# A minibinder against ribosomal silencing factor RsfS

The target was ribosomal silencing factor RsfS, or possibly one domain of it, from an unclassified gammaproteobacterium. The site spanned a loop running from I29 to T33, a sheet bearing E69, W76, L78 and D80, and a C-terminal stretch from Y97 to L107.

The 66-residue binder met this surface mainly through its third and fourth helices. All structures and effects here were computed, with outcomes drawn from a predicted interface score rather than measured. Each variant was built on and compared with the reference, the best design up to that point.

Target sequence: MNKKLNNLIKKNLEEVKAIDTKILDLSKIDAFTEQLIVTTGTSKPHISAISKKITEELKKNKIKVYGFEGRGSKDWVLIDLGEVVLNIMSSSARELYDLESLWDPNL

Starting binder, the first reference: SKEEVLKKLKELFEKGAEEEFEDYLKEVFGEEMFFSIKVFVRRAFKENDEEKILKTVKRVFKILER

Predicted structure:
Amino acid sequence: MNKKLNNLIKKNLEEVKAIDTKILDLSKIDAFTEQLIVTTGTSKPHISAISKKITEELKKNKIKVYGFEGRGSKDWVLIDLGEVVLNIMSSSARELYDLESLWDPNL
Amino acid sequence: SKEEVLKKLKELFEKGAEEEFEDYLKEVFGEEMFFSIKVFVRRAFKENDEEKILKTVKRVFKILER
């Protein structure tokens, strides 16, 4: 969909060593967003560093951030970019709340 | 029951009662699962899209039943 935005996010997630990034295509299931990106941070400081890096790069590229939830969380930060919603999660939260199954088009 | 929850959510949505809708979802799904869809609840009230948010709630029920 938006290749420039996706590439920007993927590049910066790699730079801050986010783990196991998955992109979920919601365009076919009548959802409020077109893509959900899920990635993993290893600690509260790491999740904070990931979110800071991403929001700084989005600002540099003049990309609007519609929402930021969970600031300071050790388990889950959500950044709303409109067409994309980015979830930065601990491995335990990611396993427990299983967004990949929640948004599986075959659900 | 799921049917009672959906009926109540529909009533709250049609009244425009966003805060009560969110509070009820937290009560039913717990705070973390509500957190996962919080952004979509707010978009639903802004866009006035009852059908899409009820579909999202049904997806949450399917996951919780596992």

## 1. K52R

Binder K52, in helix 4, lay against target D30, A31 and F32 and formed a salt bridge with D30. With arginine there, the variant scored level with the reference and was not kept. R52 preserved these contacts and added a hydrogen bond to the target's A31 backbone, so either long cation seemed to serve.

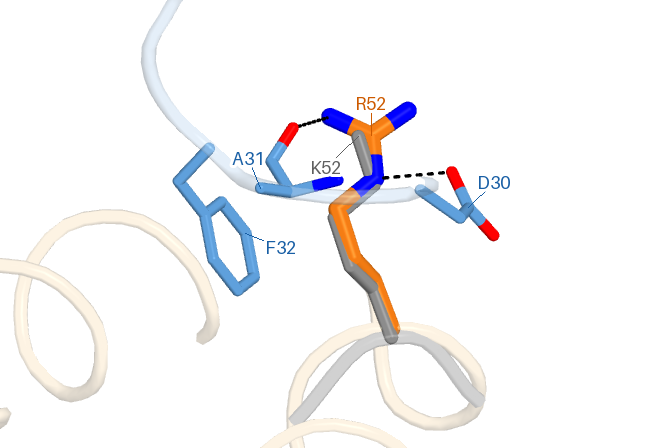
K52R beside target D30, A31 and F32, with the old side chain gray, the new one orange and target residues blue. In every panel, a dashed line is a polar contact in that particular model; only those that persist from model to model count as bonds in the text.

## 2. F40K+K52S

Binder F40, in helix 3, rested on target F32, T33, V85 and W103, while K52 paired with target D30. Replacing both was predicted to impair binding severely. The variant had no reliable placement on the target, so its contacts could not be read. Losing the salt bridge may have contributed, but the substitutions could not be separated.

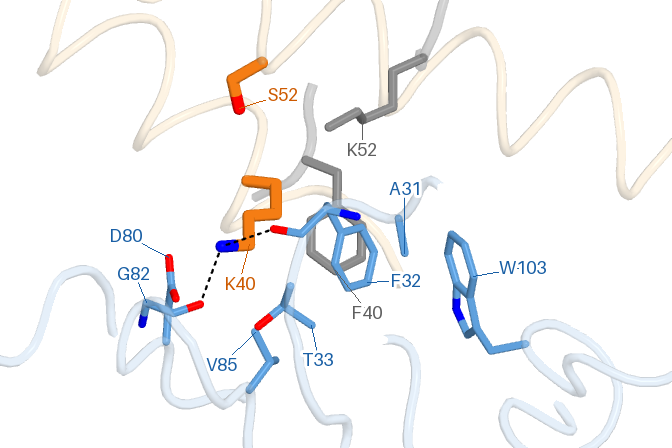
F40K+K52S with target A31, F32, T33, D80, V85 and W103.

## 3. D49N

Binder D49 sat in the loop between helices 3 and 4, touching target F32. Removing its charge left predicted binding essentially unchanged, and the reference stayed. N49 only grazed the ring, suggesting that neither the charge nor this contact counted for much.

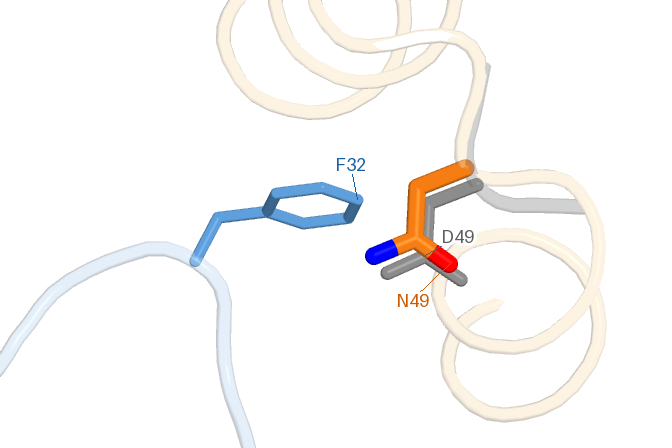
D49N next to target F32.

## 4. K46E+T56D

Binder K46, in helix 3, had no persistent target contact, while T56, in helix 4, leaned on target W103. The pair scored below the reference. E46 remained off the interface and D56 still met W103, but binder R59 lost its hold on target D104 and L107, and F40 left target V85. A carboxylate beside the indole may have unsettled this region, though K46E could also have contributed.

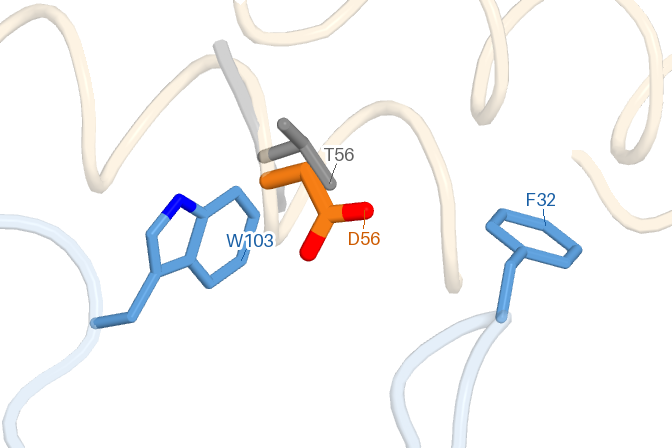
T56D with target F32 and W103.

## 5. F40D

This substitution put a small acid in place of the binder phenylalanine that touched target F32, T33, V85 and W103. It was predicted to improve binding, and the variant became the reference.

D40 retained contact with F32 and W103. Binder R42 switched its salt bridge from target E69 to D80, R43 gained a hydrogen bond to target T33, and binder E32 gained one to target Y97. Removing the bulky ring may have let helix 3 settle into better polar pairings.

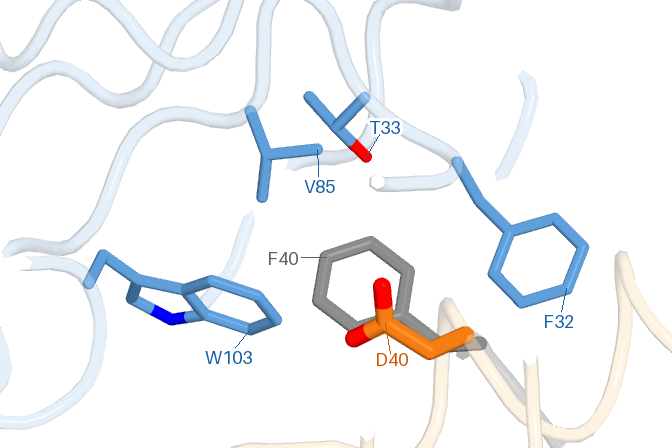
F40D among target F32, T33, V85 and W103.

## 6. A44G

The methyl group of binder A44, in helix 3, pressed against target F32. Removing it was predicted to diminish binding sharply. G44 scarcely reached the ring, and binder R42 reverted from target D80 to E69. Glycine probably cost both a snug nonpolar contact and some helix stability.

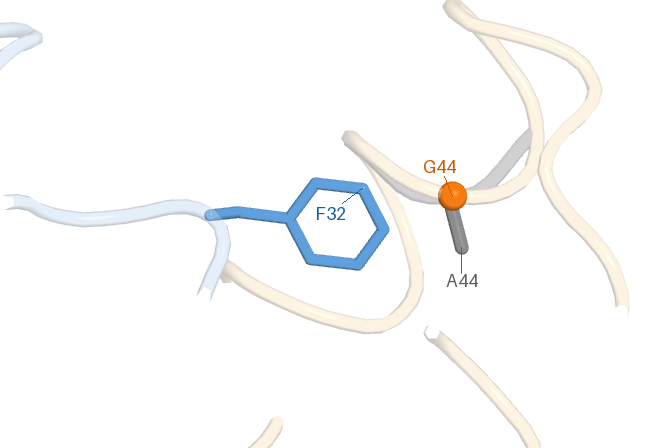
A44G facing target F32.

## 7. F35K

Binder F35, in helix 3, lay across target E69, W76 and L78. The lysine variant scored far above the reference and replaced it, carrying F40D along.

K35 kept those contacts and added a hydrogen bond to the W76 backbone, although binder E32 lost its hydrogen bond to target Y97. Lysine likely suited this mixed surface because its methylenes could cover nonpolar side chains while its amine found a carbonyl near acidic E69.

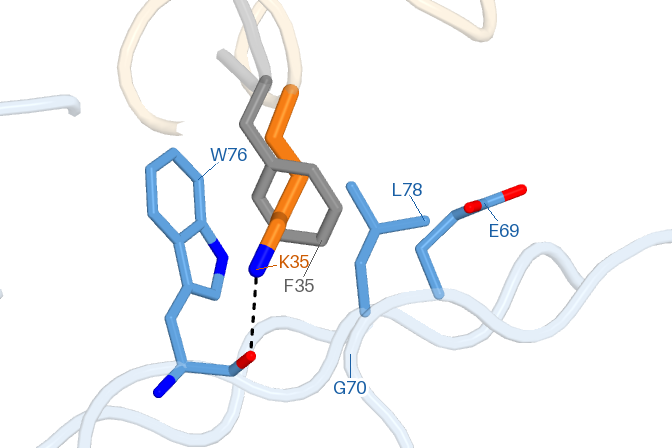
F35K with target E69, G70, W76 and L78.

## 8. S36A+R59K

Binder S36, in helix 3, touched target W76. R59, in helix 4, nestled among target I29, L102, W103 and L107 and hydrogen-bonded to the backbone of L102 and D104. Together the substitutions were predicted to impair binding greatly.

A36 still met W76, but K59 lost the hydrogen bonds and only brushed its neighbors, while binder K62 and I63 let go of target L107. The missing guanidinium, which can bridge carbonyls, was the likelier cause, though it was not tested alone.

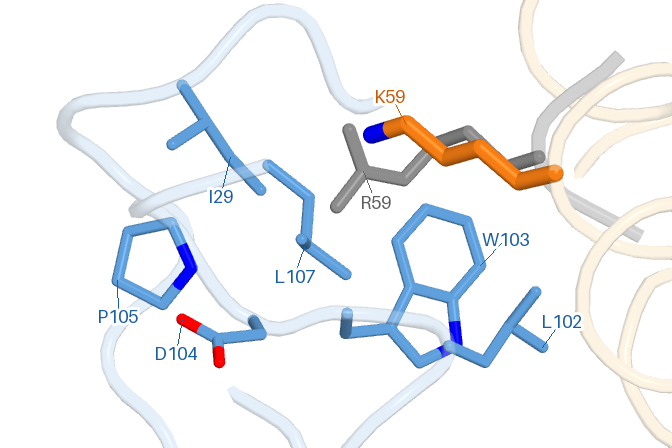
R59K with target I29, L102, W103, D104 and L107.

## 9. E47M+I63V

Binder E47, in helix 3, touched target F32, and I63, in helix 4, contacted target S101, L102 and L107. This variant fell below the reference in score. M47 stayed on F32, whereas the shorter V63 no longer reached S101. Poorer filling of that patch was one possible reason, with the methionine's share unknown.

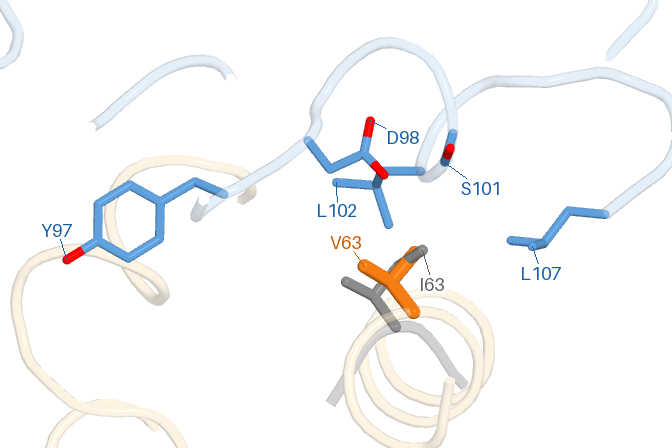
I63V near target S101, L102 and L107.

## 10. K58D

Binder K58, in helix 4, made no lasting contact with the target. Reversing its charge had no appreciable predicted effect, so the reference stood. D58 also stayed clear of the target, which probably explained the tolerance. Binder V39 picked up target V85, while K62 lost its hydrogen bond to target L107.

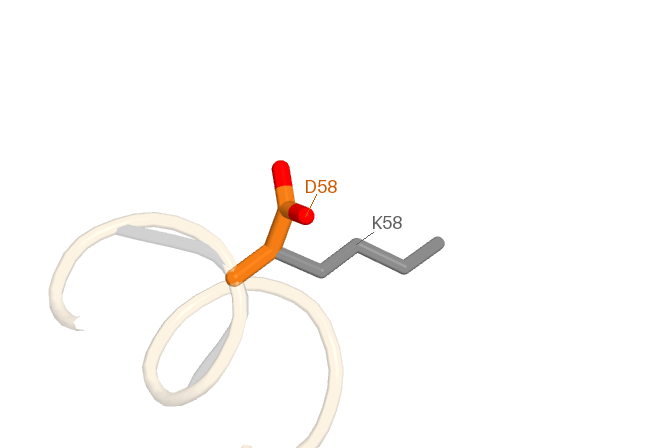
K58D, with no target residue near enough to draw.

## 11. V60L+I63N

In binder helix 4, V60 just grazed target L102, and I63 sat against target S101, L102 and L107. The combination was predicted to diminish binding. L60 made fuller contact with L102 and N63 kept the isoleucine's neighbors, but binder R66 traded its salt bridge with target D98 for contacts with S101 and L107. A polar amide among leucines may have been costly, though the larger L60 could also have shifted the helix.

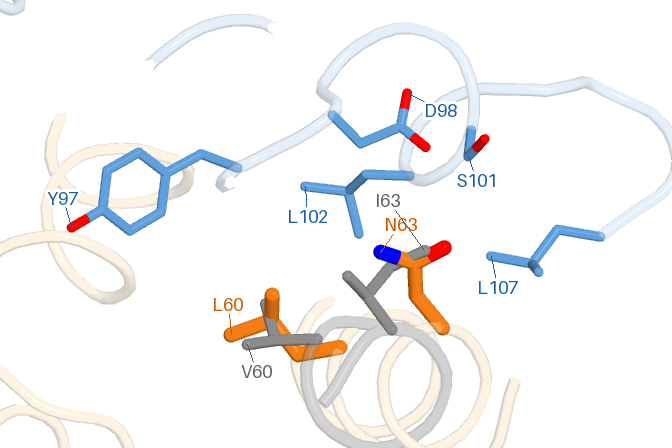
V60L+I63N with target D98, S101, L102 and L107.

## 12. E32Y+A44L

Binder E32, in helix 3, rested on target Y97, and A44 abutted target F32. Enlarging both gave a variant that scored far below the reference.

Binder Y32 reached target W76 as well as Y97, and L44 remained on F32. Binder D40 gained hydrogen bonds to the target loop, but R43 lost its bond to the F32 backbone, and M33 and S36 lost contact with target Y97 and W76, respectively. Extra bulk at either position may have displaced the helix.

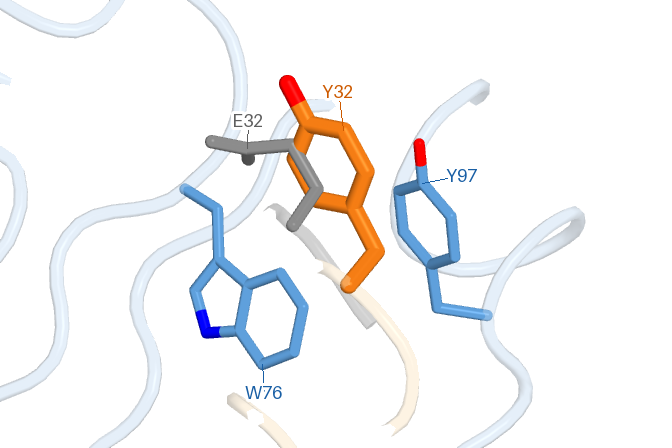
E32Y with target W76 and Y97.

## 13. A44G

The binder methyl against target F32 was removed again, now with K35 present. The score dropped far below that of the reference. G44 hardly touched F32, and this time no other contacts changed, strengthening the inference that alanine itself mattered, through packing or helix stability.

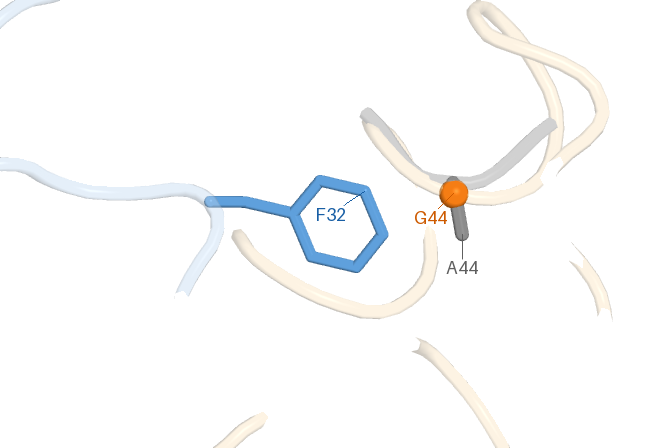
A44G beside target F32.

## 14. K62A

Binder K62, in helix 4, lay along the target's terminal L107 and hydrogen-bonded to its backbone. Truncation was predicted to impair binding heavily. A62 still touched L107 but could not form the bond, and binder R59 slipped off target L102. Since variant 10 lost the same bond without penalty, the lysine's length or charge probably mattered too.

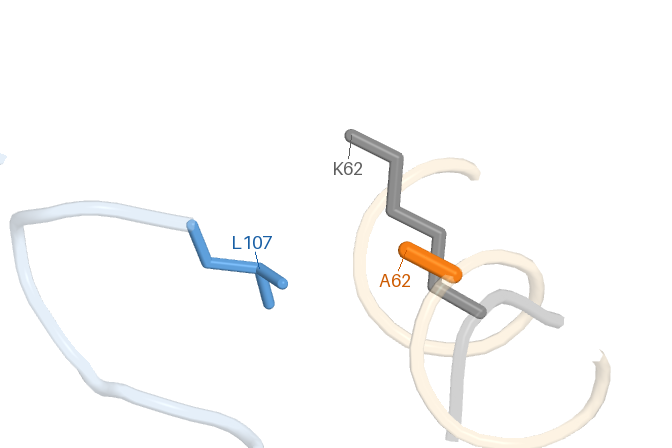
K62A next to target L107.

## 15. K35E+R59E

Binder K35 hydrogen-bonded to the backbone of target W76, and R59 to that of target L102 and D104. With both charges reversed, the variant scored far beneath the reference. No trustworthy binding arrangement emerged. Glutamates cannot donate those bonds and would likely be repelled by target E69 and D104, but their individual costs were unresolved.

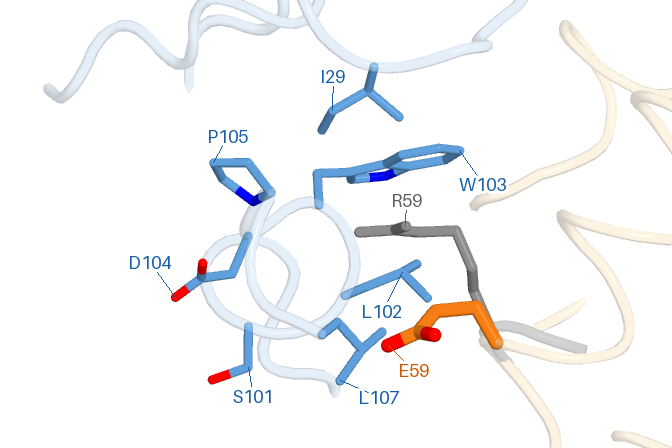
R59E overlaid on the reference pose, with target I29, L102, W103, D104 and L107.

## 16. K52Q

Here a neutral amide replaced the binder lysine that paired with target D30 and lay against A31 and F32. The predicted result was greatly diminished binding. Q52 kept A31 and F32 and hydrogen-bonded to the D30 backbone, but the salt bridge was gone, and binder K35 lost its bond to target W76. Given that arginine was tolerated, positive charge appeared to be the requirement.

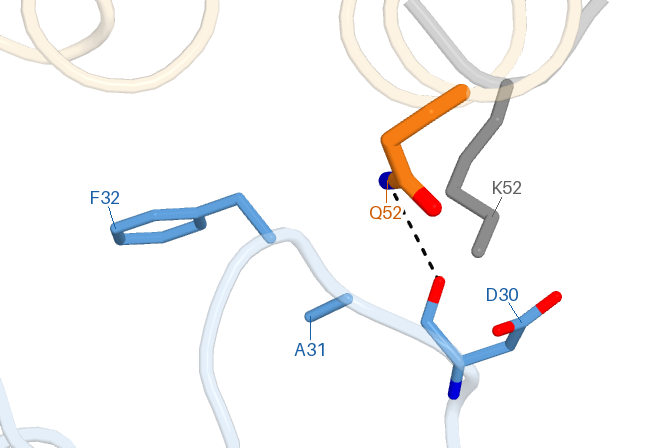
K52Q with target D30, A31 and F32.

## 17. K38E

Binder K38, in helix 3, lay against target E69. Glutamate at this position was predicted to impair binding substantially. E38 brought its carboxylate close to that of E69, making repulsion the natural explanation.

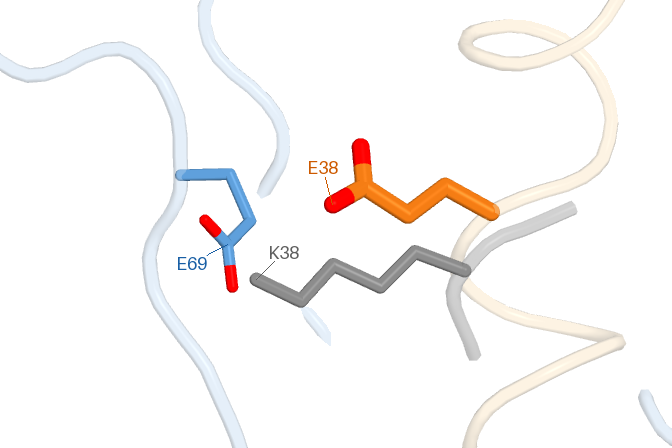
K38E opposite target E69.

## 18. E32F+R66N

Binder E32 touched target Y97, and the binder's last residue, R66, formed a salt bridge with target D98. The double substitution scored much lower than the reference. Binder F32 stayed on Y97, but N66 made no steady contact, and binder M33, R59 and K62 each lost interactions. The broken salt bridge was a plausible cause, although an aromatic at position 32 had also featured in variant 12.

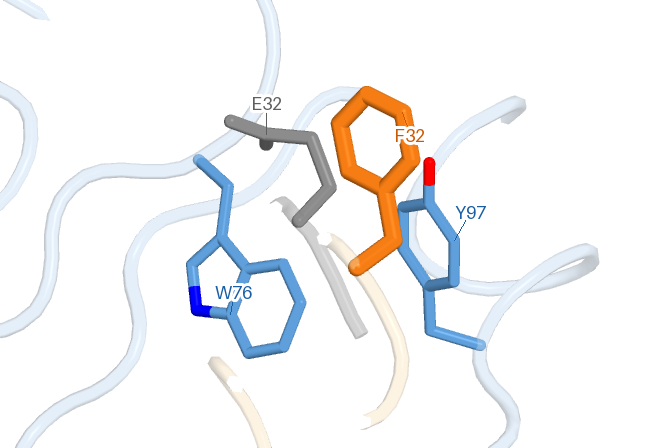
E32F with target W76 and Y97.

## 19. V39P+I63F

Binder V39, in helix 3, touched target D80, while I63 contacted target S101, L102 and L107. The pair was predicted to boost binding and became the reference.

P39 spread across target L78, D80 and V85, and F63 reached target D98 while keeping S101 and L102. Binder I37 gained target W103 and R42 gained target Y66, though D40 left W103 and R43 lost its bond to target T33. Proline usually strains a helix, but here it may have improved the fit to the sheet. Either ring could have supplied the gain.

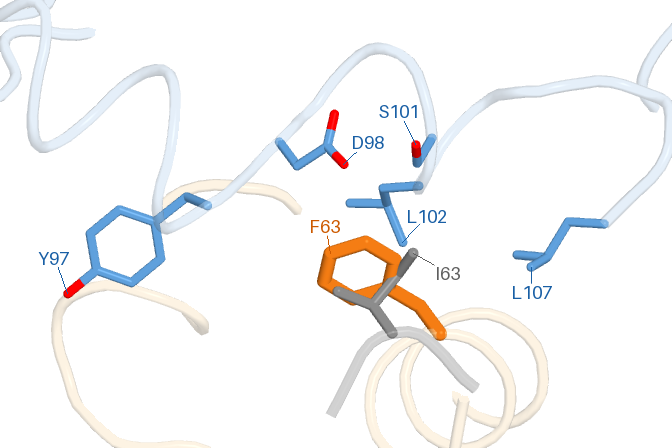
I63F with target Y97, D98, S101, L102 and L107.

## The final design

Variant 19, carrying F35K+V39P+F40D+I63F, was the best overall. It scored far above the starting binder, with a confidently predicted interface.

Final sequence: SKEEVLKKLKELFEKGAEEEFEDYLKEVFGEEMFKSIKPDVRRAFKENDEEKILKTVKRVFKFLER

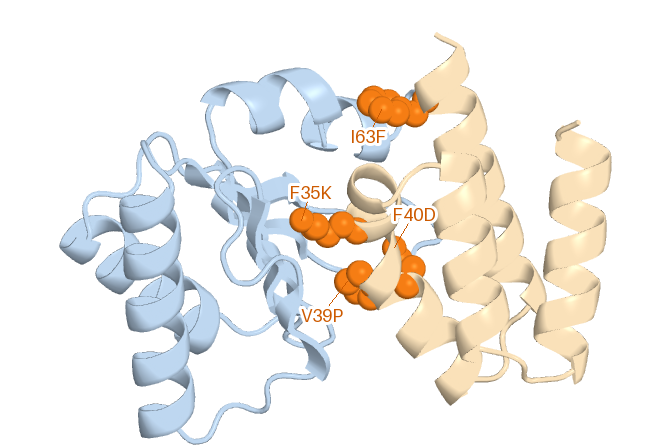
The whole final complex, with the target pale blue, the binder pale orange and side chains that differ from the start as orange spheres.

## What the target wanted

The predictions favored positive binder residues facing the target's acids and backbone carbonyls. The clearest cases were lysine at 35 against target E69 and W76, lysine rather than glutamate at 38, lysine or arginine at 52 for target D30, and lysine at 62 along target L107. Paired substitutions suggested, less firmly, keeping R59 against the target's C-terminal backbone and R66 beside target D98.

Around target F32, the predictions favored alanine at binder position 44 and aspartate over phenylalanine at 40, with R42 and R43 engaging target D80 and the F32 backbone. Proline at 39 and phenylalanine at 63 were favored as a pair. Positions 49 and 58 tolerated the charge changes tried.

The changes to avoid, by these predictions, were glycine at 44, an acid at 38, a neutral residue at 52 and truncation at 62. Aromatics at 32, leucine at 44, aspartate at 56 and smaller or polar residues at 63 were also suspect, though each was seen only alongside another substitution.